Editing a minibinder against an Eikenella DUF4303 protein

The target was a DUF4303 domain-containing protein from Eikenella.

Target sequence: MIWNKWNAEEKTKIQRQLLQFTCEKTAAFLAEHPSETFYAFTYDCNTEYGQVSLCLNSEEFFQEGLSRSRAEFPEYYSSEEDIREYRYNTGNWQYQCFDTFTFIEEDEIDHIHGQIDGGNIDEWFALIGEFRTMCRETVREFAGSDVFAQIPKTAGFLAYAVDHEESIEEALQHAVSV

Starting binder: MTFKERSEISKSVQKNLAEAGIKDLEVFFDLRDSAEEDFREAGDDEELKAGVFEGIREKVEELKK

Folding the sequences together gives this model.
């Protein structure tokens, strides 16, 4: 088994810890950014290393970045699909990692990666799928929290999780709309 | 490279390996990483980018017995 510590109890424990971390760190972030308004919150999941980055972006930063990109590459940002990809790709965000949660310790990462040699593709993507489900469930729980309600939001605010195995479009199919 | 492009590479590698009956995880990572590097080197050249996906198919065919 690629990670033999993974089970329903471990998932529940990690979910509780991630939710608590998210609420705590988002509250701290908002205190440091009192005049900003946001259009999306994302878990950016680097799950093969047991990490979840907390991400936020403002409408102002998005518009400035899009305007600059269109001036430089006019054909590249002309369709609604291209603009949506740009808008919800955390690589284009101001706060593409305002904090990071680690759910697999470094020595366990070394053990898991040692299992890759001789490992099975199906077992790996089953595990990654479990992590994706955990992150999706947790962002949904966060969306119901008091801290989430305190985020200054534009209309159509989205909360979602995305990993390396998803396109933005796939991830957004599971987004929480507020 | 966008999330969409990275996802398409990963899915192409997974599909080709599945069709070939290859389940070795190390092979998946080797092919994925190689394809991502080739895709990055292609830059904005759409013909070279399309060639990356053909390259995945060719490499998997070489791995068959």
């Amino acid at each position: 088994m690629i990670w033999n510590k993974w089970n329903a109890e471990e998932k529940t424990k990690i979910q509780r810890q991630l939710l608590q971390f998210t609420c705590e760190k988002t509250a701290a972030f908002l205190a440091e950014h009192p005049s900003e308004t946001f259009y999306a919150f994302t878990y950016d999941c680097n799950t093969e290393y047991g990490q979840v980055s907390l991400c936020l972006n403002s409408e102002e930063f998005f518009q400035e970045g899009l305007s600059r990109s269109r001036a430089e590459f006019p054909e590249y940002y002309s369709s609604e699909e291209d603009i949506r990809e740009y808008r919800y790709n955390t690589g284009n965000w101001q706060y593409q990692c305002f904090d990071t949660f680690t759910f697999i310790e470094e020595d366990e990462i070394d053990h898991i990666h040692g299992q890759i040699d001789g490992g099975n593709i199906d077992e790996w993507f089953a595990l990654i799928g479990e992590f994706r489900t955990m992150c999706r469930e947790t962002v949904r729980e966060f969306a119901g929290s008091d801290v989430f309600a305190q985020i200054p939001k534009t209309a159509g605010f989205l909360a979602y999780a995305v990993d390396h195995e998803e396109s933005i479009e796939e991830a957004l199919q599971h987004a929480v709309s507020v | 490279m966008t999330f969409k492009e990275r996802s398409e590479i990963s899915k192409s590698v997974q599909k080709n390996l599945a069709e070939a009956g290859i389940k070795d995880l190390e092979v998946f990572f080797d092919l994925r990483d190689s394809a991502e590097e080739d895709f990055r080197e292609a830059g904005d050249d759409e013909e070279l980018k399309a060639g990356v996906f053909e390259g995945i198919r060719e490499k998997v065919e070489e791995l068959k017995k």

All structures and effects on binding described here were computed, and none was tested by experiment.

1. In the presence of K11Q, L17Y, K23I and D24Y, predicted binding appeared greatly diminished. The binder's Lys11 and Lys23 had formed salt bridges with the target's Glu170 and Asp122, while its Leu17 rested against target Ile121. Losing both charges and enlarging the leucine may have contributed, but the variant could not be placed reliably on the target. The starting design remained the incumbent.

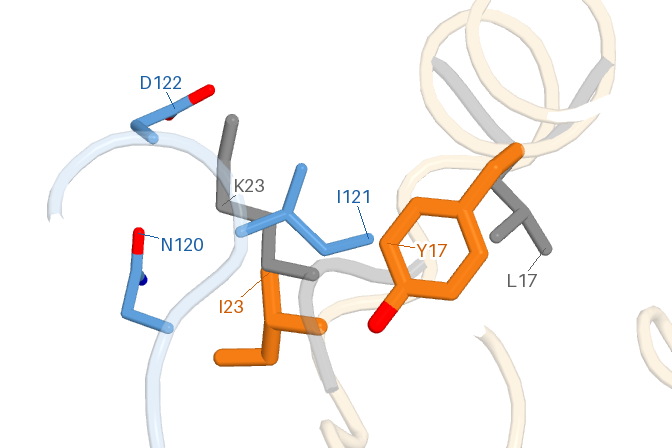
K23I and L17Y overlaid on the earlier pose near target Asn120, Ile121 and Asp122, with old side chains gray, new ones orange and target residues blue. Each close-up shows one of several predicted models, with close polar atoms joined by dashes; a bond that most other predictions lack is treated as absent in the text.

2. The K23R, F28M design was built from the incumbent and was predicted to be much the weaker binder. Arginine kept the charge that had paired with target Asp122, whereas methionine replaced a binder ring lying against target Ile121 and Phe125. That made the ring's loss a plausible cause, although no dependable complex emerged to separate the edits.

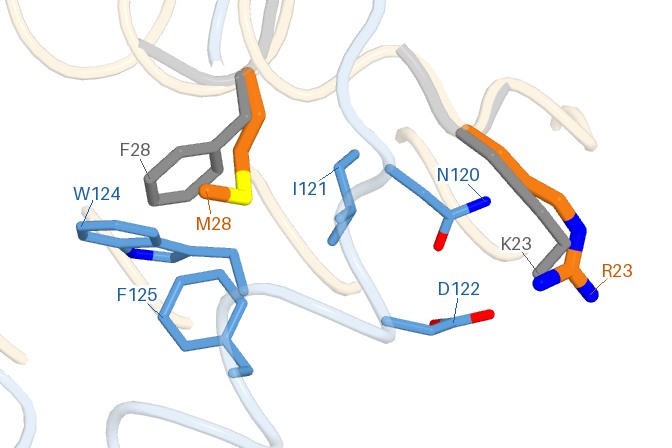
K23R and F28M overlaid on the earlier pose, with target Ile121, Asp122, Trp124 and Phe125.

3. For the K4L, E26D design, the modeled interface bound worse. The binder's Lys4 had made a backbone hydrogen bond to target Glu85, and its Glu26 had sat near the similarly charged target Asp117. Neither replacement kept a lasting contact, so any relief from shortening the acid apparently failed to offset the loss at position 4.

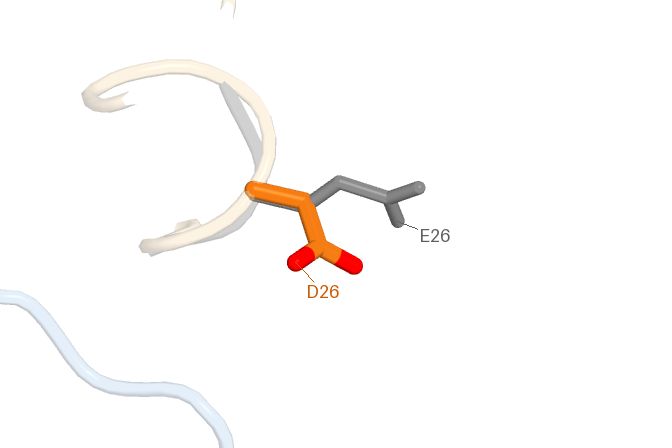
E26D, with the old binder laid onto the new pose and no target residue near enough to draw.

4. With S10G, Q14E, F28M and F29L, computed binding fell sharply. The binder's Ser10 and Gln14 had hydrogen-bonded to target Glu165, and its two phenylalanines had covered target Ile116, Ile121, Trp124 and Phe125. The edits removed a hydroxyl, put an acid near an acid and took away both rings. Any of these could have mattered, and the variant's position on the target was uncertain.

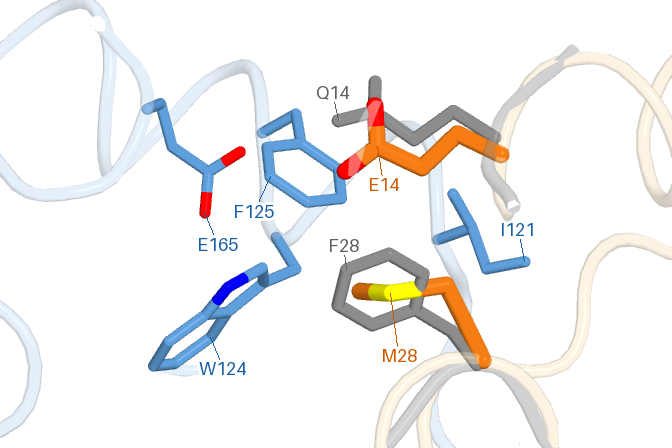
Q14E and F28M overlaid on the earlier pose, with target Ile121, Trp124, Phe125 and Glu165.

5. The design carrying Q14D, K23D, E26D and F28Y was expected to bind far more weakly than the incumbent. It yielded no trustworthy complex. In the earlier arrangement, the binder's Asp14 and Asp23 would have faced the target's Glu165 and Asp122, suggesting repulsion in place of a hydrogen bond and a salt bridge. Tyrosine also brought a hydroxyl to a hydrophobic contact.

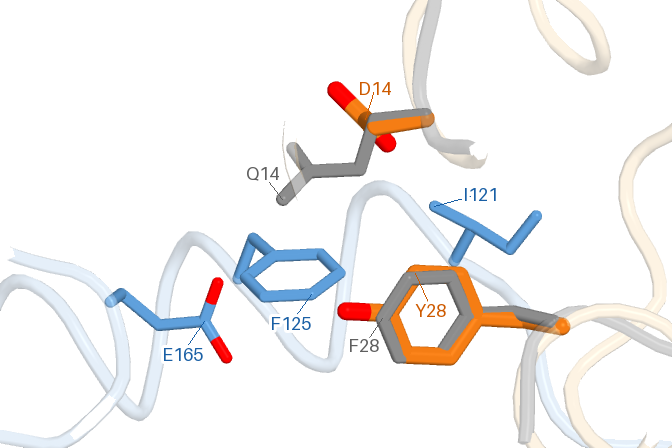
F28Y and Q14D overlaid on the earlier pose, with target Ile121, Phe125 and Glu165.

6. For K23N alone, the predicted interface bound worse. In the binder's loop, Lys23 had combined a backbone hydrogen bond to target Ile121 with a salt bridge to target Asp122. Asparagine lay against target Asn120 and hydrogen-bonded to the backbone of Ile121 and Asp122, but these neutral contacts seemed a poor substitute for the charge pair.

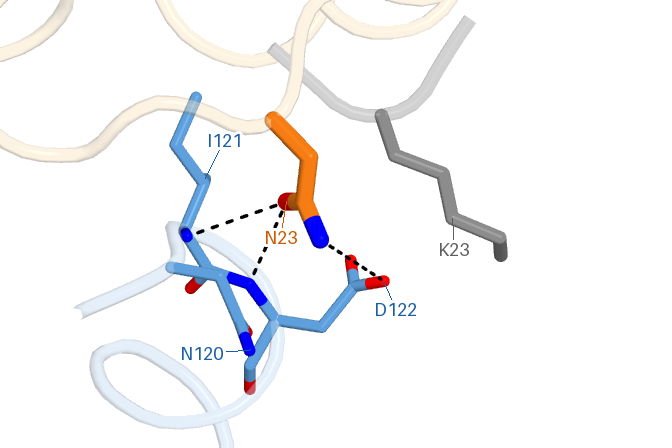
K23N beside target Asn120, Ile121 and Asp122.

7. In the presence of F3Y, modeled binding appeared enhanced. Phe3, in the binder's first helix, had nestled against target Asn89, Val162 and Ile168. Tyrosine preserved those contacts and added hydrogen bonds to target Asp44 and Thr90, probably because its hydroxyl reached polar partners beyond the ring. This design became the incumbent.

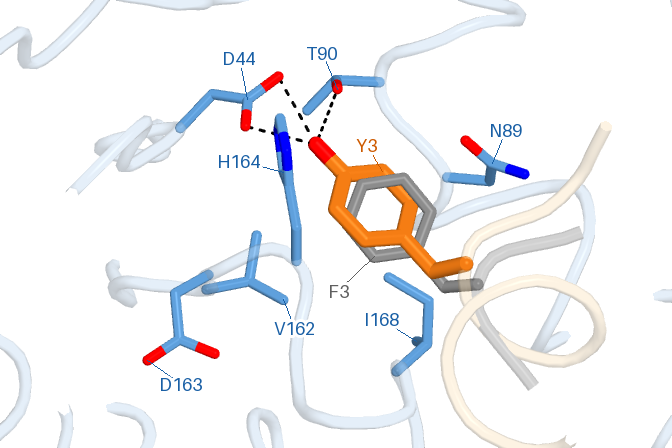
F3Y among target Asp44, Asn89, Thr90, Val162 and Ile168.

8. The S10T, R32M design, made from the new incumbent, was the weaker binder by prediction. At binder position 10, threonine kept serine's hydrogen bond to target Glu165 and gained contact with target Phe125. The binder's Arg32, however, had formed salt bridges with target Glu48 and Glu165, and methionine found no regular partner. The lost charge was the likelier cause.

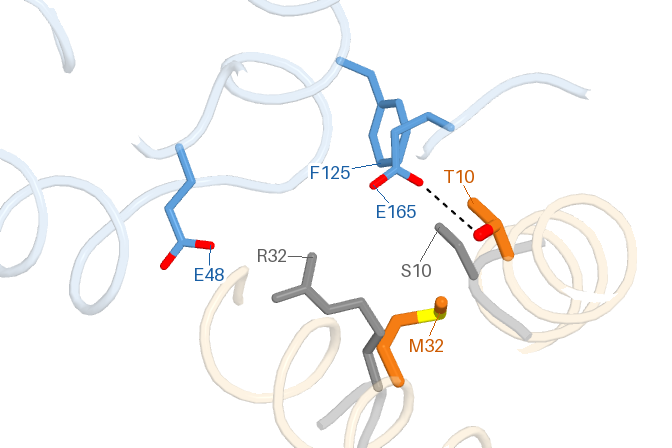
S10T and R32M, with target Glu48, Phe125 and Glu165.

9. For the E5D, F28W design, the computed interface bound better. Binder position 5 had no persistent contact with the target before or after. Tryptophan at 28 met the same target residues as phenylalanine, Ile121 and Phe125, and the binder's Lys23 now also lay against target Asp122. The broader ring may have covered the hydrophobic surface more fully, though it was never tested alone. Both edits passed into the incumbent.

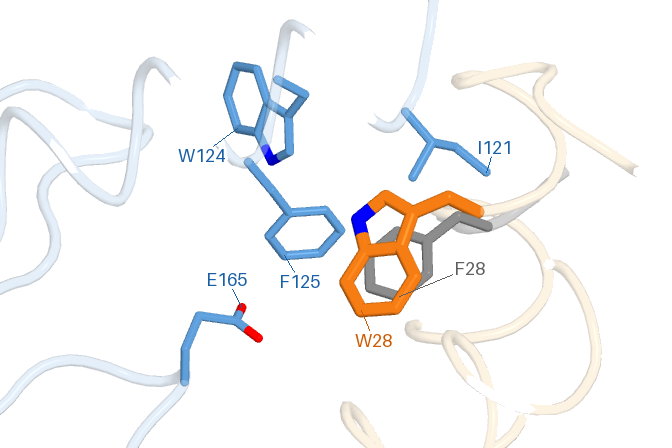
F28W, with target Ile121, Trp124, Phe125 and Glu165.

10. With S7V, predicted binding appeared essentially unaffected. Valine, like serine, sat against target Glu166 and Ser167. Elsewhere, the binder's Tyr3 lost its contacts with target Asp44, Thr90 and Val162 but hydrogen-bonded to the backbone of target Asp163 and Glu166, and binder Trp28 reached target Glu165. Gains and losses may have canceled, and the incumbent was kept.

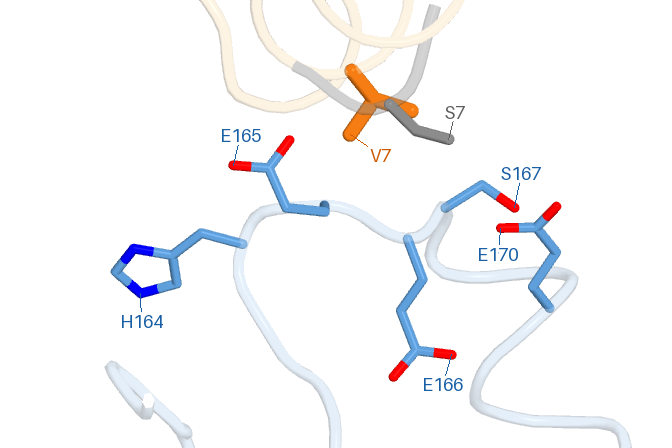
S7V beside target Glu165, Glu166 and Ser167.

11. The design with S7H, Q14M, L25H and F29V was predicted to be a far weaker binder than the incumbent. The binder's Leu25 had nestled among target Ile116, Gly119, Asn120, Ile121 and Trp124, with binder Phe29 also against Ile116 and Trp124. A polar histidine and a small valine would probably fit this largely nonpolar site poorly. With two other edits present and no reliable placement, the cause stayed open.

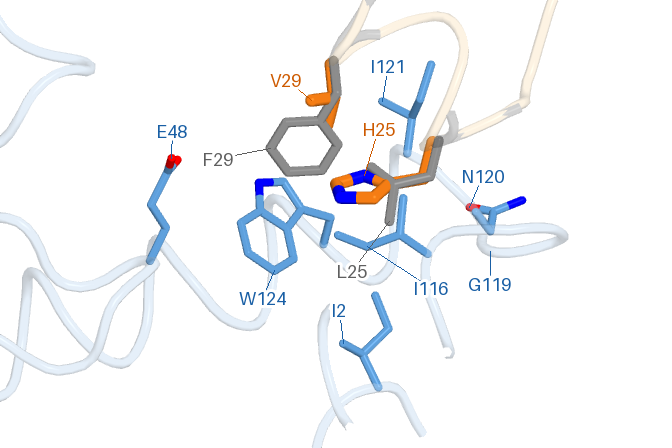
L25H and F29V overlaid on the earlier pose, with target Ile116, Gly119, Ile121 and Trp124.

12. For E26Y alone, the modeled interface bound worse. The edit removed the binder's negative charge near target Asp117, yet tyrosine only grazed that residue and target Ile116. The contacts did not explain the decline, and removing an apparent repulsion was evidently no guarantee of improvement.

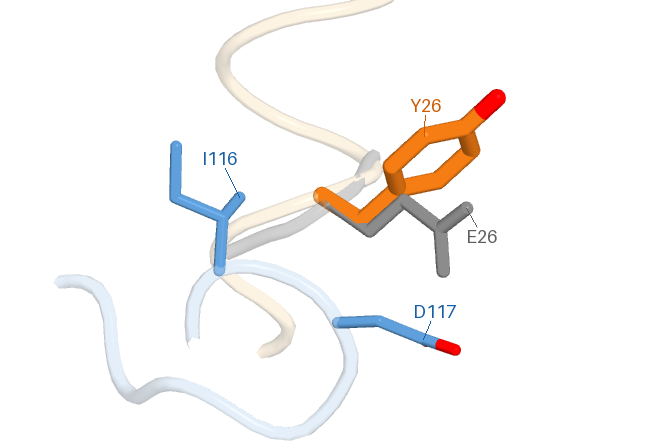
E26Y near target Ile116 and Asp117.

13. In the presence of K11P, Q14E, L17M and K23N, computed binding appeared severely diminished. The edits removed the binder lysines that paired with target Glu170 and Asp122, and again placed an acid near target Glu165. Proline could also have distorted the binder's first helix. No credible complex was obtained, although K23N had already been unfavorable on its own.

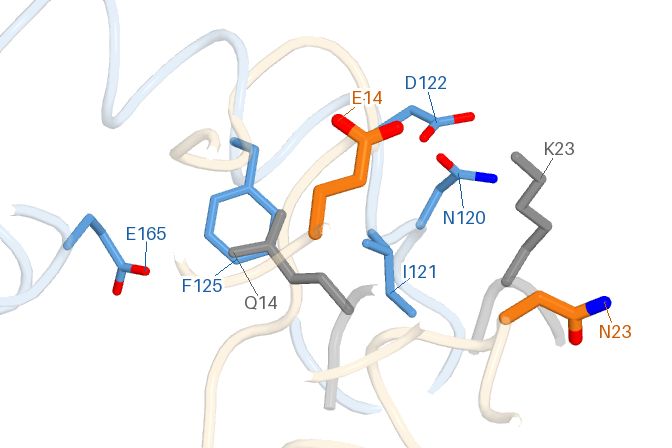
K23N and Q14E overlaid on the earlier pose, with target Ile121, Asp122, Phe125 and Glu165.

14. The Y3E design was expected to be a weaker binder than the incumbent. The binder's Tyr3 had supplied hydrogen bonds to target Asp44 and Thr90, along with ring contacts to target Asn89, Val162 and Ile168. Glutamate merely brushed target Asn89, His164 and Glu166. It probably suffered both from losing those contacts and from carrying a negative charge into acidic surroundings.

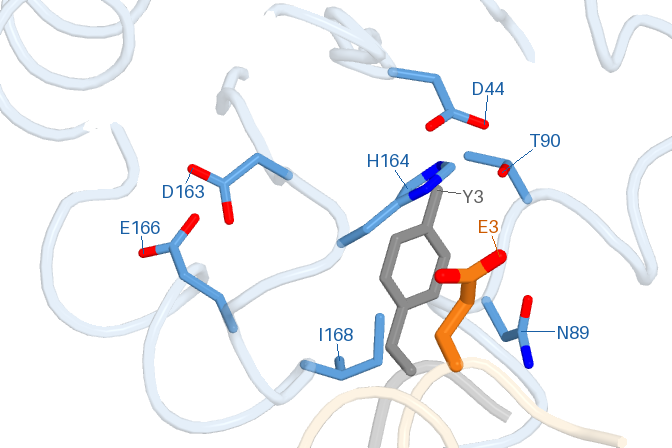
Y3E, with target Asp44, Asn89, Thr90, His164, Glu166 and Ile168.

15. For the Y3L, L17R, K23Q, E26D design, the predicted interface bound much worse. The edits removed the binder's tyrosine hydroxyl, put a charged side chain where leucine had met target Ile121, and neutralized the partner of target Asp122. Each was a conceivable liability, but the variant's binding geometry was too uncertain to tell them apart.

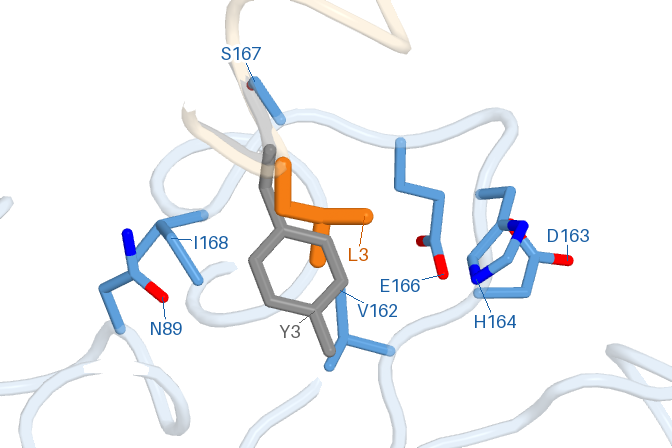
Y3L overlaid on the earlier pose, with target Asn89, Val162 and Ile168.

16. With E26Y and R32H, modeled binding appeared diminished. The binder's Tyr26 again only skimmed target Ile116 and Asp117, and histidine did not maintain Arg32's salt bridge to target Glu48. A new backbone hydrogen bond from binder Tyr3 to target Glu85 did not make up the difference. Since E26Y had fared worse alone, the shorter, mostly neutral histidine could not be singled out.

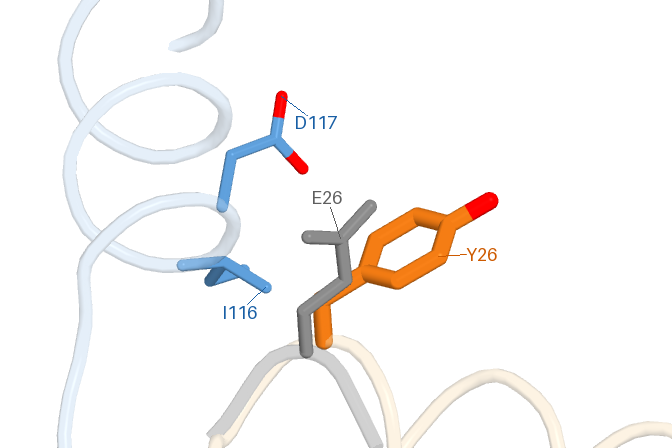
E26Y, from the design also carrying R32H, near target Ile116 and Asp117.

17. The Y3V, S7L, Q14R, E26Y design was built from the incumbent and was predicted to be the stronger binder. Its Leu7 extended serine's contacts with target Glu166 and Ser167 to Glu165, and its Tyr26 now settled against target Ile116. Binder Arg14 stayed against target Phe125 but lacked glutamine's hydrogen bond to Glu165. Binder Val3 scarcely reached target Asn89, giving up tyrosine's contacts. The binder's Lys11 lost its salt bridge to target Glu170, and its Lys23 fitted less closely against target Asp122. Added nonpolar contact and a charge better suited to the acidic surface may have outweighed these losses, but no single edit could be credited. All four were carried forward.

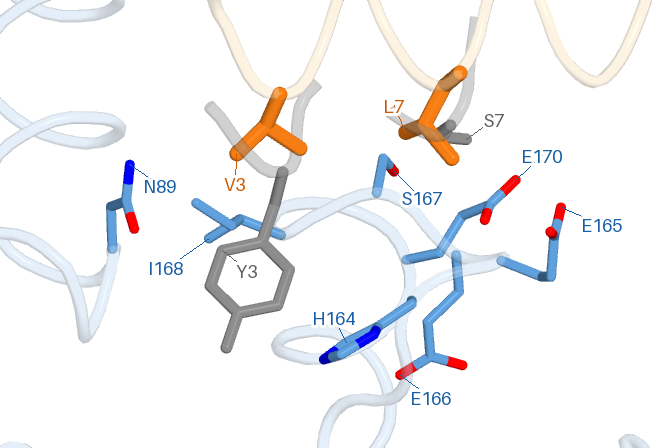
Y3V and S7L, with target Asn89, Glu165, Glu166, Ser167 and Ile168.

18. For the K11R, L25I, W28L, D38Q design, the computed interface bound far worse. The incumbent's Lys11 and Asp38 had no stable partners on the target, whereas its Leu25 and Trp28 together covered target Ile2, Ile116, Ile121, Trp124 and Phe125. Shifting leucine's branch point and removing the large ring probably spoiled that fit, though the variant could not be positioned with confidence.

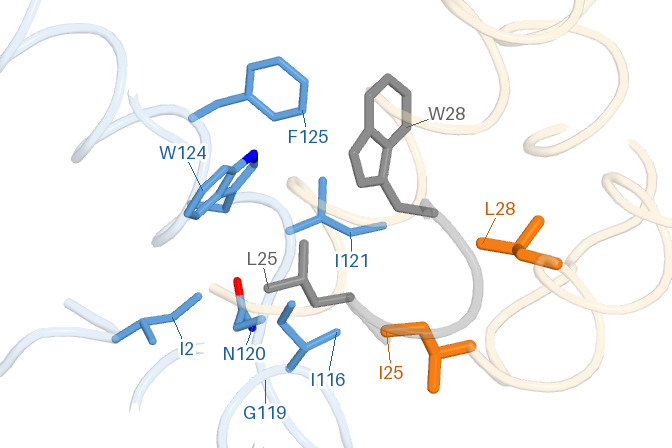
L25I and W28L overlaid on the earlier pose, with target Ile2, Ile116, Ile121, Trp124 and Phe125.

The best overall was design 17, which differed from the start by F3V, E5D, S7L, Q14R, E26Y and F28W. It was predicted to bind far better than the starting design, and its interface was modeled with confidence.

Final binder: MTVKDRLEISKSVRKNLAEAGIKDLYVWFDLRDSAEEDFREAGDDEELKAGVFEGIREKVEELKK

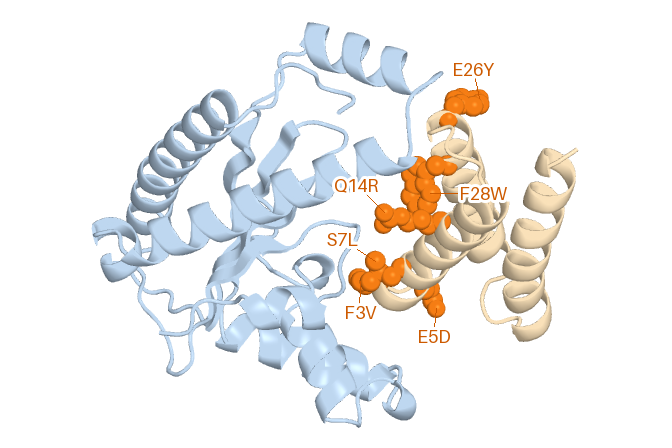
The whole final complex, with the target pale blue, the binder pale orange and side chains that differ from the start as orange spheres.

The predictions favored nonpolar coverage of the target's Ile116, Ile121, Trp124 and Phe125. The binder supplied it with leucines at 17 and 25, tryptophan at 28 and phenylalanine at 29, while its backbone at 23 and 25 hydrogen-bonded to target Ile121 and Gly119. Designs with smaller or more polar residues at 25, 28 or 29 fared very poorly, although always with other edits present.

Around that patch, the predictions favored positive charges and hydrogen-bond donors. Binder Lys23 paired with target Asp122, Arg32 with Glu48, and Ser10 with Glu165, while binder Arg6 held target His164. Leucine at binder position 7 and arginine at 14 belonged to the best combination, lying against the target's Glu165 to Ser167 loop and Phe125, respectively.

Two binder positions depended on context. Tyrosine at 3 improved on phenylalanine but was dispensable in the best design, and tyrosine at 26 was unfavorable alone yet present in that design. The main things to avoid, by these predictions, were acids at binder positions 3, 14 and 23, loss of the positive charge at 23 or 32, and disruption of the hydrophobic contacts centered on target Ile121.